Substitutions in a nanobody against an archaeal winged helix protein

The starting design is a 126-residue nanobody modelled against an archaeal ArnR1-like winged helix-turn-helix domain-containing protein.

Target: MDWNLISLITSSKIRFKVLTRLNKSKFTPTELSKELEIHISAISRTLSELTEKELINCLTDKRTKFKYYGISEKGKEILKKINEETKVNSD

Starting design: EVQLLESGGGLVQAGDSLRLSCAASGRTFSNHNSGWFRQAPGKEREFVAAINPVLERTYYADSVKGRFTISRDNAKNTVYLQMNSLKPEDTAIYYCAAMPPGKVFGARKPSSYDYWGQGTQVTVSS

Backbone model:
């Protein structure tokens, strides 16, 4: 059980929302900012943090300036553990 | 270090409402899982309600569902328990509790919570 990664996600609403949204589809930073109604600077910092922990992947060629992000297998596993353990008894 | 202080308890009649407050001191715990537990004389401490502000989830004991509402005010670093339609069986000492940062599992279990208040008495007369 990777408690450090679970804690990283569960301690921040922005990190949880971004990771959860990327679990559903791939997005650019601008699309995430618009969809989640979170300022682009916070989205960019969050994407850097999640990429550093290998919870998401950059899917776009760095030469083109456009970056799409998607969840990694590690990111999916972390979210699965969080959601399964917390949804069972939630109201 | 987090210190919790409950307030808002008292003596009321059945059918009345009360709002309990749990103020945190020391450091901000706006992202911590928080909960309310209660203990009547001669009984085990029992779960009442919990809130996880990061996951935006709430949990209620079946006995209070629909009557009690847990909420949080991050600006005041305070968790609330709004208790409506109070019954004599709600009489207990009510305790506020919080988990360490990032802990989210076991919201209904007292053993999951590391920080506890000293309690506030709620007495509901018929």
């Amino acid at each position: 059980m990777d408690w450090n990664l679970i804690s990283l996600i569960t301690s921040s609403k922005i990190r949880f929302k971004v990771l959860t949204r990327l679990n559903k589809s791939k997005f650019t930073p601008t699309e995430l900012s618009k969809e989640l109604e979170i300022h682009i600077s916070a989205i960019s910092r969050t994407l850097s943090e999640l990429t550093e922990k290998e919870l998401i992947n950059c899917l776009t060629d760095k030469r083109t300036k456009f970056k799409y992000y998607g969840i990694s297998e590690k990111g999916k596993e972390i979210l699965k553990k969080i959601n399964e353990e917390t949804k069972v008894n939630s109201d | 270090e987090v210190q919790l202080l409950e307030s808002g308890g008292g003596l009321v009649q059945a059918g009345d409402s009360l709002r309990l407050s749990c103020a945190a001191s020391g450091r901000t715990f706006s992202n911590h899982n928080s909960g309310w537990f209660r203990q009547a004389p001669g009984k085990e401490r029992e779960f009442v309600a919990a809130i996880n502000p990061v996951l935006e989830r709430t949990y209620y004991a079946d006995s209070v569902k629909g009557r009690f509402t847990i909420s949080r005010d991050n600006a005041k670093n305070t968790v609330y328990l709004q208790m409506n339609s109070l019954k004599p069986e709600d009489t207990a000492i009510y305790y506020c509790a919080a988990m360490p940062p990032g802990k989210v599992f076991g919201a209904r279990k007292p053993s999951s919570y590391d920080y506890w208040g000293q309690g506030t008495q709620v007495t509901v007369s018929s």

Numbering is sequential along each chain, not by an antibody scheme. The binder's CDR2 and CDR3 loops lie across helices near the two ends of the target sequence. Binder Leu55 rests on target Phe16 and Ile82, binder Phe105 meets target Trp3, and binder residues 57 to 60 follow the target's tail to Asp91. All structures and outcomes here are computed, not measured. Each design is compared with the baseline, the best design so far.

Problem: Binder Pro53 grazes target Lys13, binder Tyr59 contacts target Thr86, Asn89 and Ser90, and binder Gly102 hydrogen-bonds through its backbone to target Thr10. Judge P53L, Y59A and G102L together: does binding drop?

Solution: Yes, predicted binding drops. No reliable pose emerges. Losing the tyrosine ring or crowding the glycine's position could be responsible.

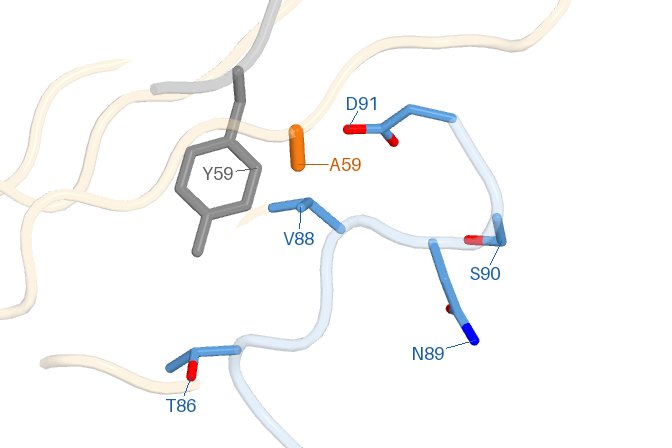
Y59A near target Thr86, Asn89 and Ser90, with the old side chain gray, the new one orange and target residues blue. These views use one predicted model apiece and draw its polar contacts as dashes; the discussion ignores those that don't recur across predictions.

Problem: T28D, P100L and A107V replace binder residues with no lasting target contact. For someone deciding whether to order this design, does it bind better or worse?

Solution: Better; predicted binding improves, and this becomes the baseline. The new residues also make no lasting contact, though binder Arg57 now bonds to the backbone of target Thr86 and binder Tyr59 touches target Val88. The effect may be indirect, through loop shape.

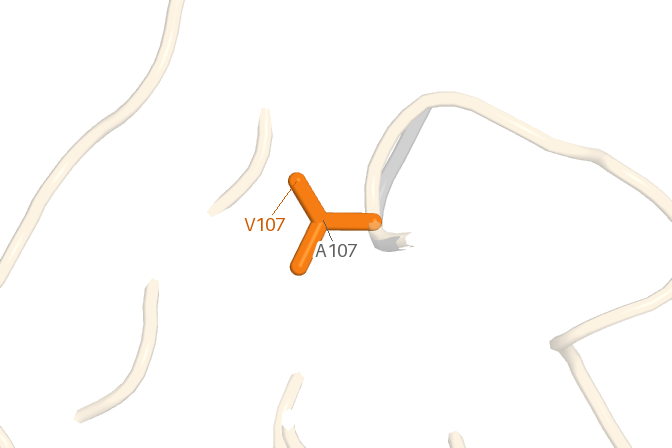
A107V, with no target residue close enough to draw.

Problem: Binder Leu55 touches target Phe16, Ile82 and Thr86, and binder Phe105 touches target Trp3, Ile6, Glu85 and Thr86. Do L55K and F105Y make a weaker binder?

Solution: Yes, a far weaker one in the prediction, with no dependable pose. Both substitutions bring polar groups to largely hydrophobic surfaces, where burying them is probably costly.

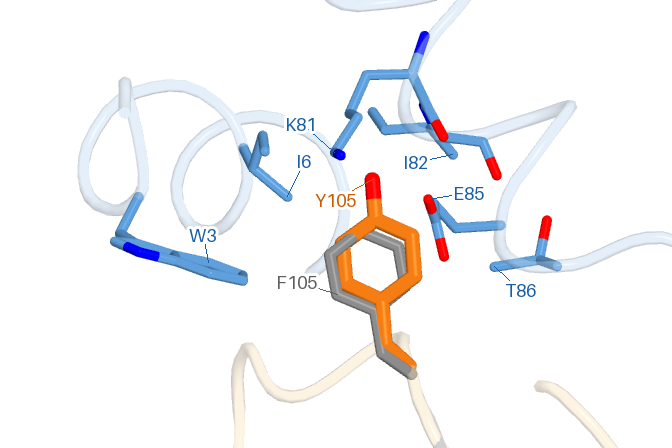
F105Y laid onto the earlier pose, near target Trp3, Ile6 and Glu85.

Problem: Binder Gly102 bonds to target Thr10, binder Phe105 rests on target Trp3, and binder Arg108 touches target Asn89. Could G102D, F105L and R108N weaken the interaction?

Solution: Yes, they are predicted to weaken it greatly. The binder cannot be placed reliably. Lost aromatic packing or reduced backbone freedom might explain this.

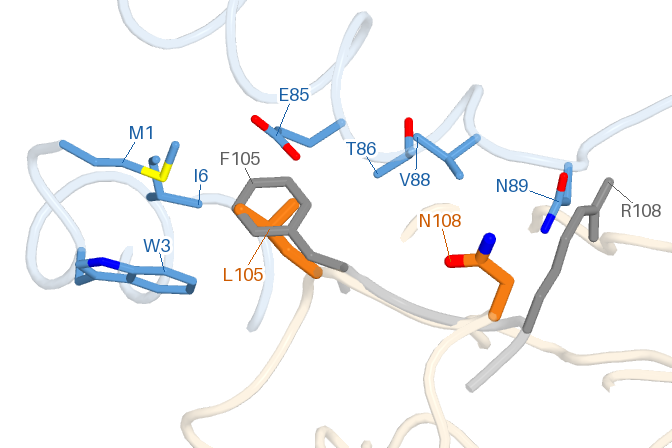
F105L and R108N near target Trp3, Glu85 and Asn89.

Problem: Binder Ser34 has no stable contact, binder Pro101 grazes target Ser7, and binder Val104 touches target Thr10 and Thr86. Is binding enhanced by S34T, P101S and V104I?

Solution: Yes, computed binding is enhanced, and all three enter the baseline. Binder Ile104 touches target Thr10 and Ile82, binder Ser101 brushes target Ser7 and Ser11, and binder Thr34 stays out of contact. Isoleucine's extra carbon may reach the hydrophobic patch better, though its contribution is not isolated.

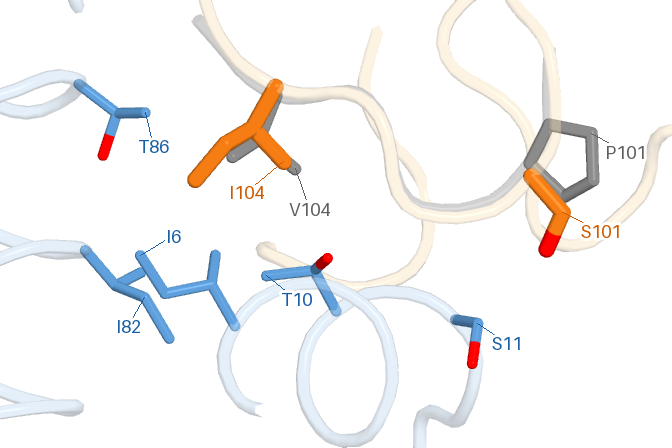
V104I and P101S near target Thr10, Ser11 and Ile82.

Problem: Binder Asn33 has no stable contact, and binder Thr58 shares a backbone hydrogen bond with target Asp91. Is binding enhanced by N33L and T58F?

Solution: Yes, it is enhanced in the prediction, and both are carried forward. Binder Phe58 keeps the backbone bond and binder Leu33 adds no contact, so the contacts do not explain the gain.

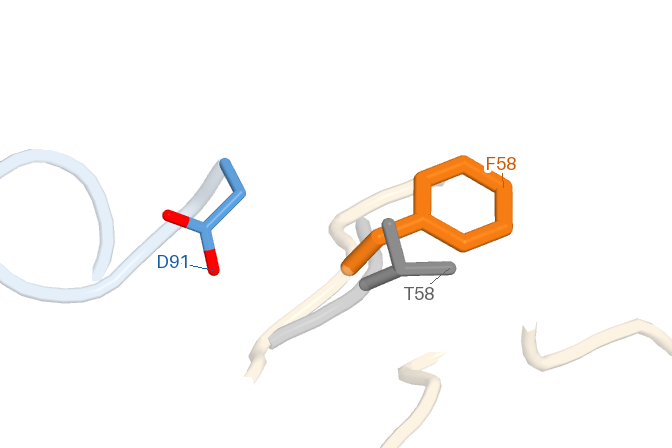
T58F beside target Asp91.

Problem: Binder Gly102 and Ile104 both contact target Thr10, and the isoleucine also meets target Ile82. Judge G102S with I104H: does binding drop?

Solution: Yes, predicted binding drops sharply, leaving no trustworthy pose. Polar histidine probably suits this patch poorly, and serine may restrict the loop.

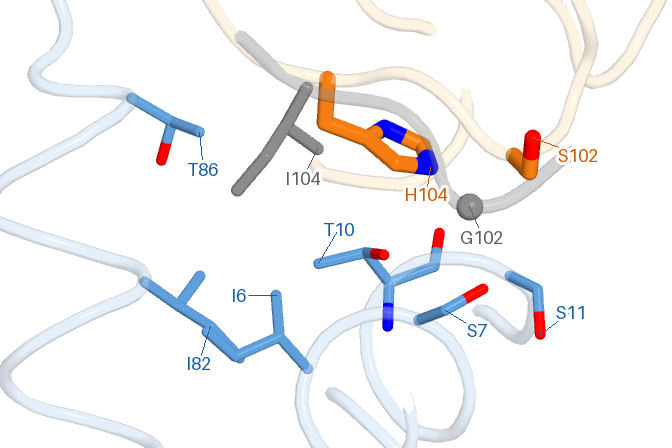
I104H and G102S near target Ser7, Thr10 and Ile82.

Problem: L55Y, R57Y and I104F replace binder Leu55 and Ile104, which both touch target Ile82, and binder Arg57, which hydrogen-bonds to target Thr86. Would this design bind better or worse if ordered?

Solution: Much worse; modelled binding falls and the pose is uncertain. Three aromatic rings may be too bulky for this space.

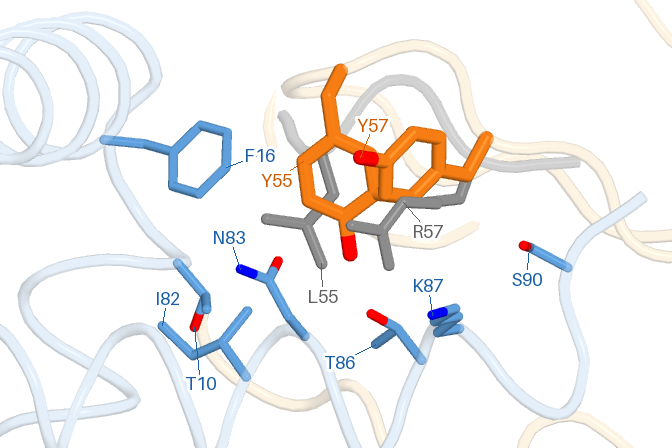
L55Y and R57Y laid onto the earlier pose, near target Phe16, Ile82 and Thr86.

Problem: Binder Tyr59 lies against target Asn89 and Ser90, and binder Ile104 against target Thr10 and Ile82. Do Y59I and I104L make a weaker binder?

Solution: Yes, it is predicted to be far weaker, with no settled placement. Both new residues are hydrophobic, which suggests that side-chain shape or the tyrosine's hydroxyl matters too.

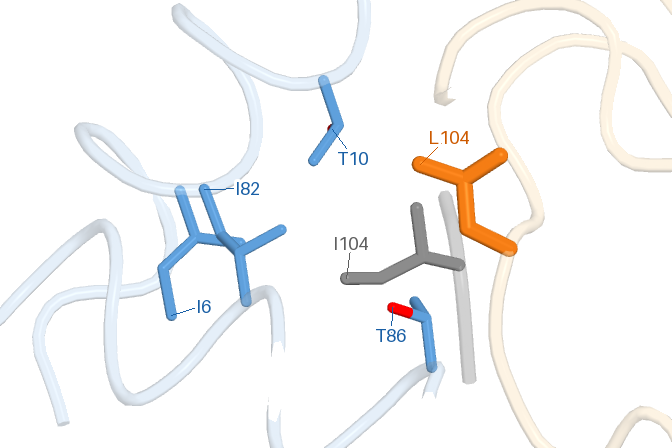
I104L near target Thr10 and Ile82.

Problem: Binder Glu56 forms a salt bridge with target Lys13, while binder Phe58 and Arg108 bond to the target backbone at Asp91 and Asn89, respectively. Do E56D, F58Y and R108Y make it bind better?

Solution: No, it is predicted to bind worse. Binder Asp56 keeps the bridge, but neither new tyrosine holds a contact, and binder Tyr59 leaves target Asn89 and Ser90. A looser hold on the tail is the likely cause.

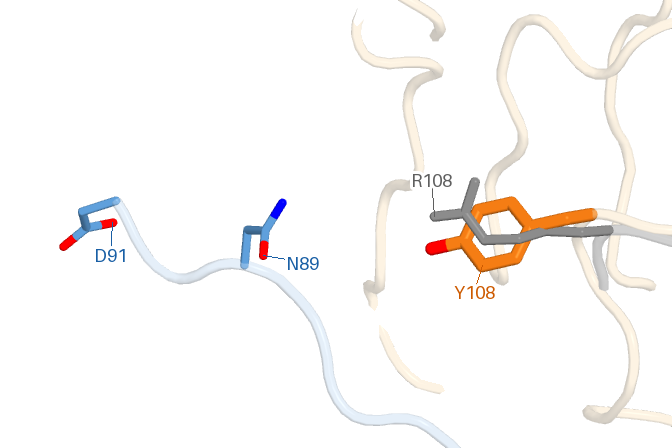
R108Y near target Asn89 and Asp91.

Problem: Binder Leu55 touches target Phe16 and Ile82, binder Glu56 pairs with target Lys13, and binder Gly102 bonds to target Thr10. Could L55E, E56P and G102V weaken the interaction?

Solution: Yes, severe weakening is expected, and no convincing pose appears. Charge on the hydrophobic patch, a lost salt bridge and backbone strain are all plausible causes.

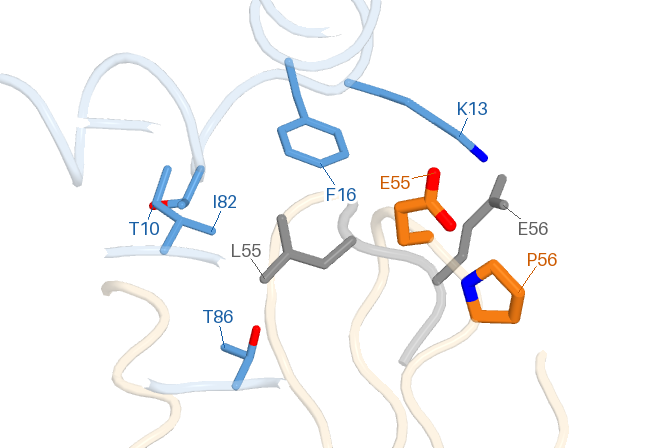
L55E and E56P laid onto the earlier pose, near target Lys13, Phe16 and Ile82.

Problem: Binder Arg57 lies against target Thr86 and hydrogen-bonds to it. Is binding enhanced by R57Y alone?

Solution: No, computed binding is diminished. Tyrosine keeps the packing but loses the hydrogen bond, and binder Arg108 loses its bond to target Asn89. Packing alone seems insufficient here.

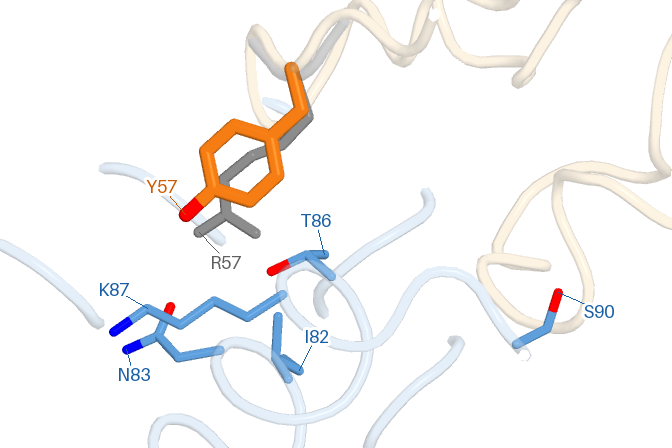
R57Y near target Asn83 and Thr86.

Problem: Binder Arg57 bonds to target Thr86, binder Tyr59 touches target Asn89 and Ser90, and binder Ser101 grazes target Ser7 and Ser11. Judge R57Q, Y59F and S101L: does binding drop?

Solution: Yes, predicted binding drops steeply, and the pose is unresolved. Removing a charge and a hydroxyl may leave CDR2 less suited to the polar tail, though the leucine could also contribute.

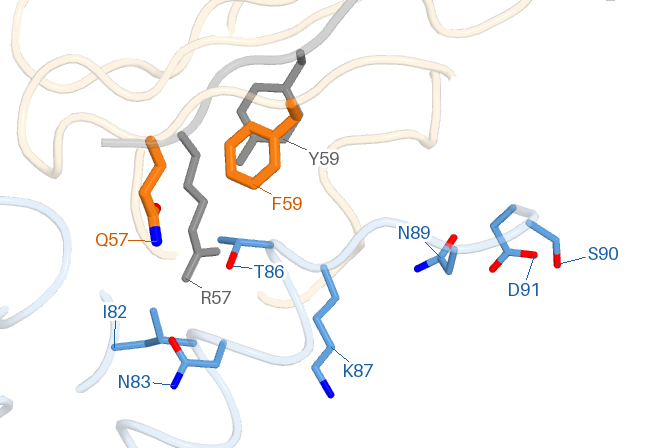
Y59F and R57Q near target Thr86, Asn89 and Ser90.

Problem: Binder Asn31 bonds to the backbone of target Ser11, binder Tyr59 touches target Asn89, and binder Ile104 touches target Ile82. Is a design with N31Y, Y59N and I104S a better or worse candidate to order?

Solution: Far worse; predicted binding falls, with no reliable placement. Smaller polar residues at binder positions 59 and 104 probably give up useful packing.

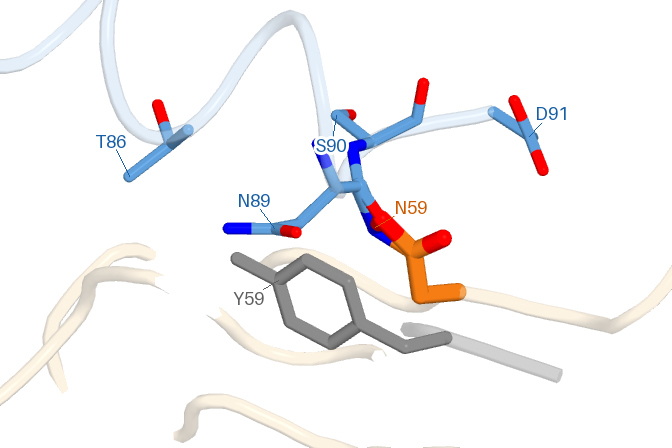
Y59N near target Thr86, Asn89 and Ser90.

Problem: Binder Asn31 bonds to target Ser11, while binder Val54 and Leu55 both rest on target Phe16. Do N31Y, V54L and L55A make a weaker binder?

Solution: Yes, a much weaker one in the model, which finds no dependable pose. Alanine may leave a hydrophobic gap, while the two larger residues may crowd the surface.

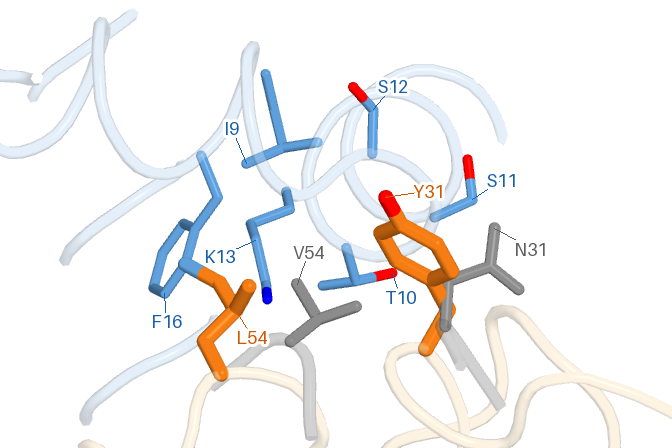
V54L and N31Y near target Thr10, Ser11 and Phe16.

Problem: Binder Ser101 only brushes target Ser7 and Ser11. Does S101P, restoring the starting residue, make it bind better?

Solution: Yes, predicted binding goes up, and proline rejoins the baseline. Its own contacts stay slight, but binder Leu55 and Arg57 now reach target Glu85, the arginine through a salt bridge. Binder Tyr59 and Tyr60 release target Ser90 and Asp91. Proline may stiffen CDR3 in a shape that favors this arrangement.

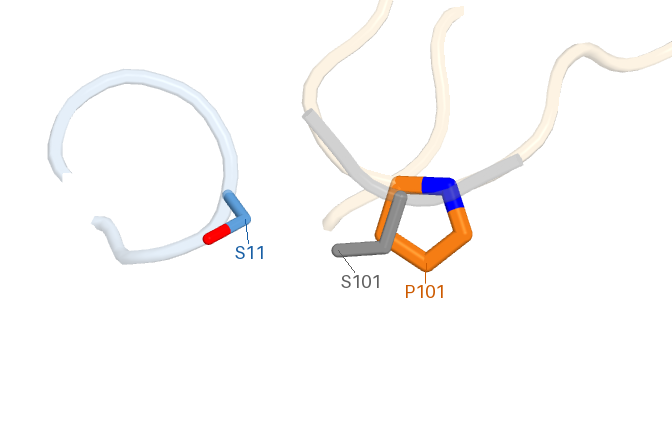
S101P beside target Ser11.

Problem: Binder Leu100 and Lys103 have no lasting contacts, while binder Ile104 touches target Thr10, Ile82 and Glu85 and bonds through its backbone to target Asn89. Could L100P, K103R and I104V weaken the interaction?

Solution: Yes, a large loss is predicted. Binder Val104 touches only target Thr10 and Thr86, the other two positions remain out of contact, and binder Leu55 and Arg57 lose target Glu85. The shorter side chain, or a loop reshaped by proline, may shift the fit.

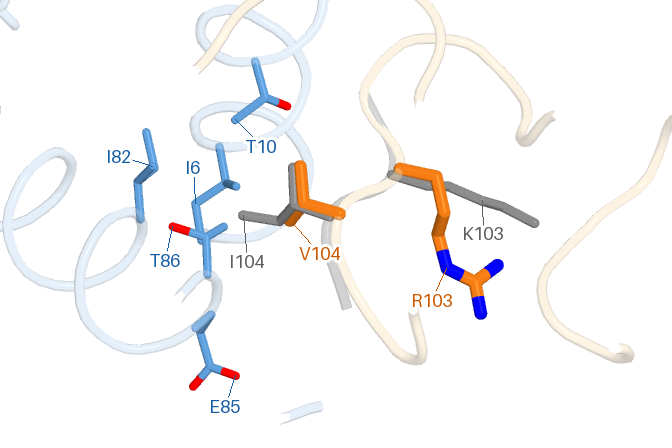
I104V and K103R near target Thr10, Ile82 and Glu85.

Problem: Binder Asn31 lies against target Ser11 and bonds to its backbone. Is binding enhanced by N31S?

Solution: No, modelled binding is diminished. Serine keeps the bond but loses the packing, and binder Leu55 and Arg57 no longer press against target Glu85. Asparagine's extra length may help seat the binder.

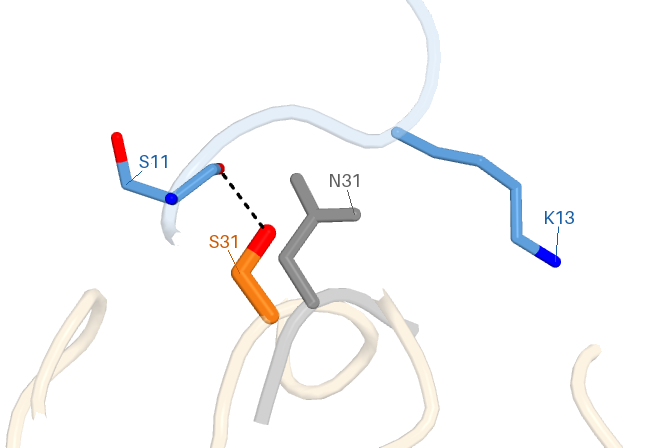
N31S near target Ser11 and Lys13.

Problem: Binder Arg57 hydrogen-bonds to target Ile82 and Asn83, touches target Thr86 and forms a salt bridge with target Glu85. Judge R57G: does binding drop?

Solution: Yes, predicted binding drops heavily. Glycine holds none of these contacts, and binder Leu55 and Tyr59 also lose target Glu85, while picking up target Thr10 and Ser90, respectively. The arginine appears to anchor CDR2 on this helix.

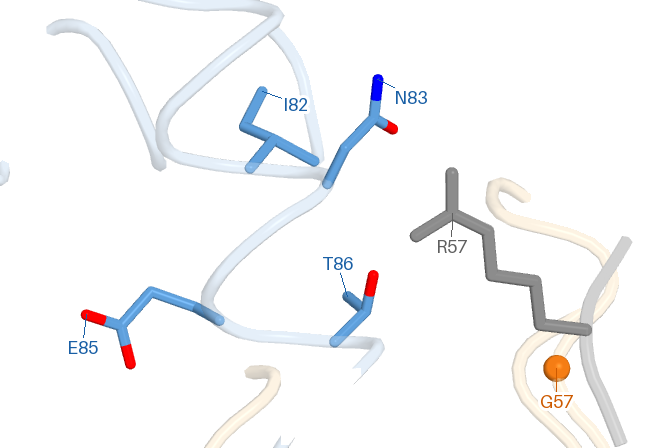
R57G near target Ile82, Asn83, Glu85 and Thr86.

The best design overall is the baseline reached with S101P, and it is predicted to bind far better than the start. It carries T28D, N33L, S34T, T58F, P100L, V104I and A107V, and its interface is modelled with confidence.

Final design: EVQLLESGGGLVQAGDSLRLSCAASGRDFSNHLTGWFRQAPGKEREFVAAINPVLERFYYADSVKGRFTISRDNAKNTVYLQMNSLKPEDTAIYYCAAMLPGKIFGVRKPSSYDYWGQGTQVTVSS

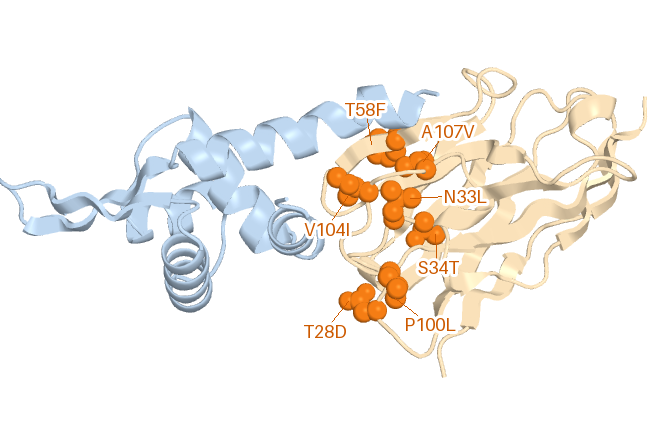
The final complex, with the target pale blue, the binder pale orange and side chains that differ from the start as orange spheres.

The predictions favor a closely fitted hydrophobic center. Binder Val54, Leu55 and Ile104 cover target Thr10, Phe16 and Ile82, and the ring of binder Phe105 meets target Trp3 and Val88. Polar contacts surround this center. Binder Arg57 offers a long, positive side chain to target Glu85, binder Tyr59 hydrogen-bonds to the same glutamate, and binder Asn31 fits against target Ser11. In CDR3, the Gly102 backbone bonds to target Thr10, while Arg108 and the neighboring backbone hold target Asn89.

Single substitutions support binder Arg57, Asn31 and Pro101 most directly; the other preferences are inferred from contacts and combined changes. On that evidence, the predictions favor keeping glycine at binder position 102 and tyrosine at 59, and avoiding charge, polarity or altered shape at 55, 104 and 105.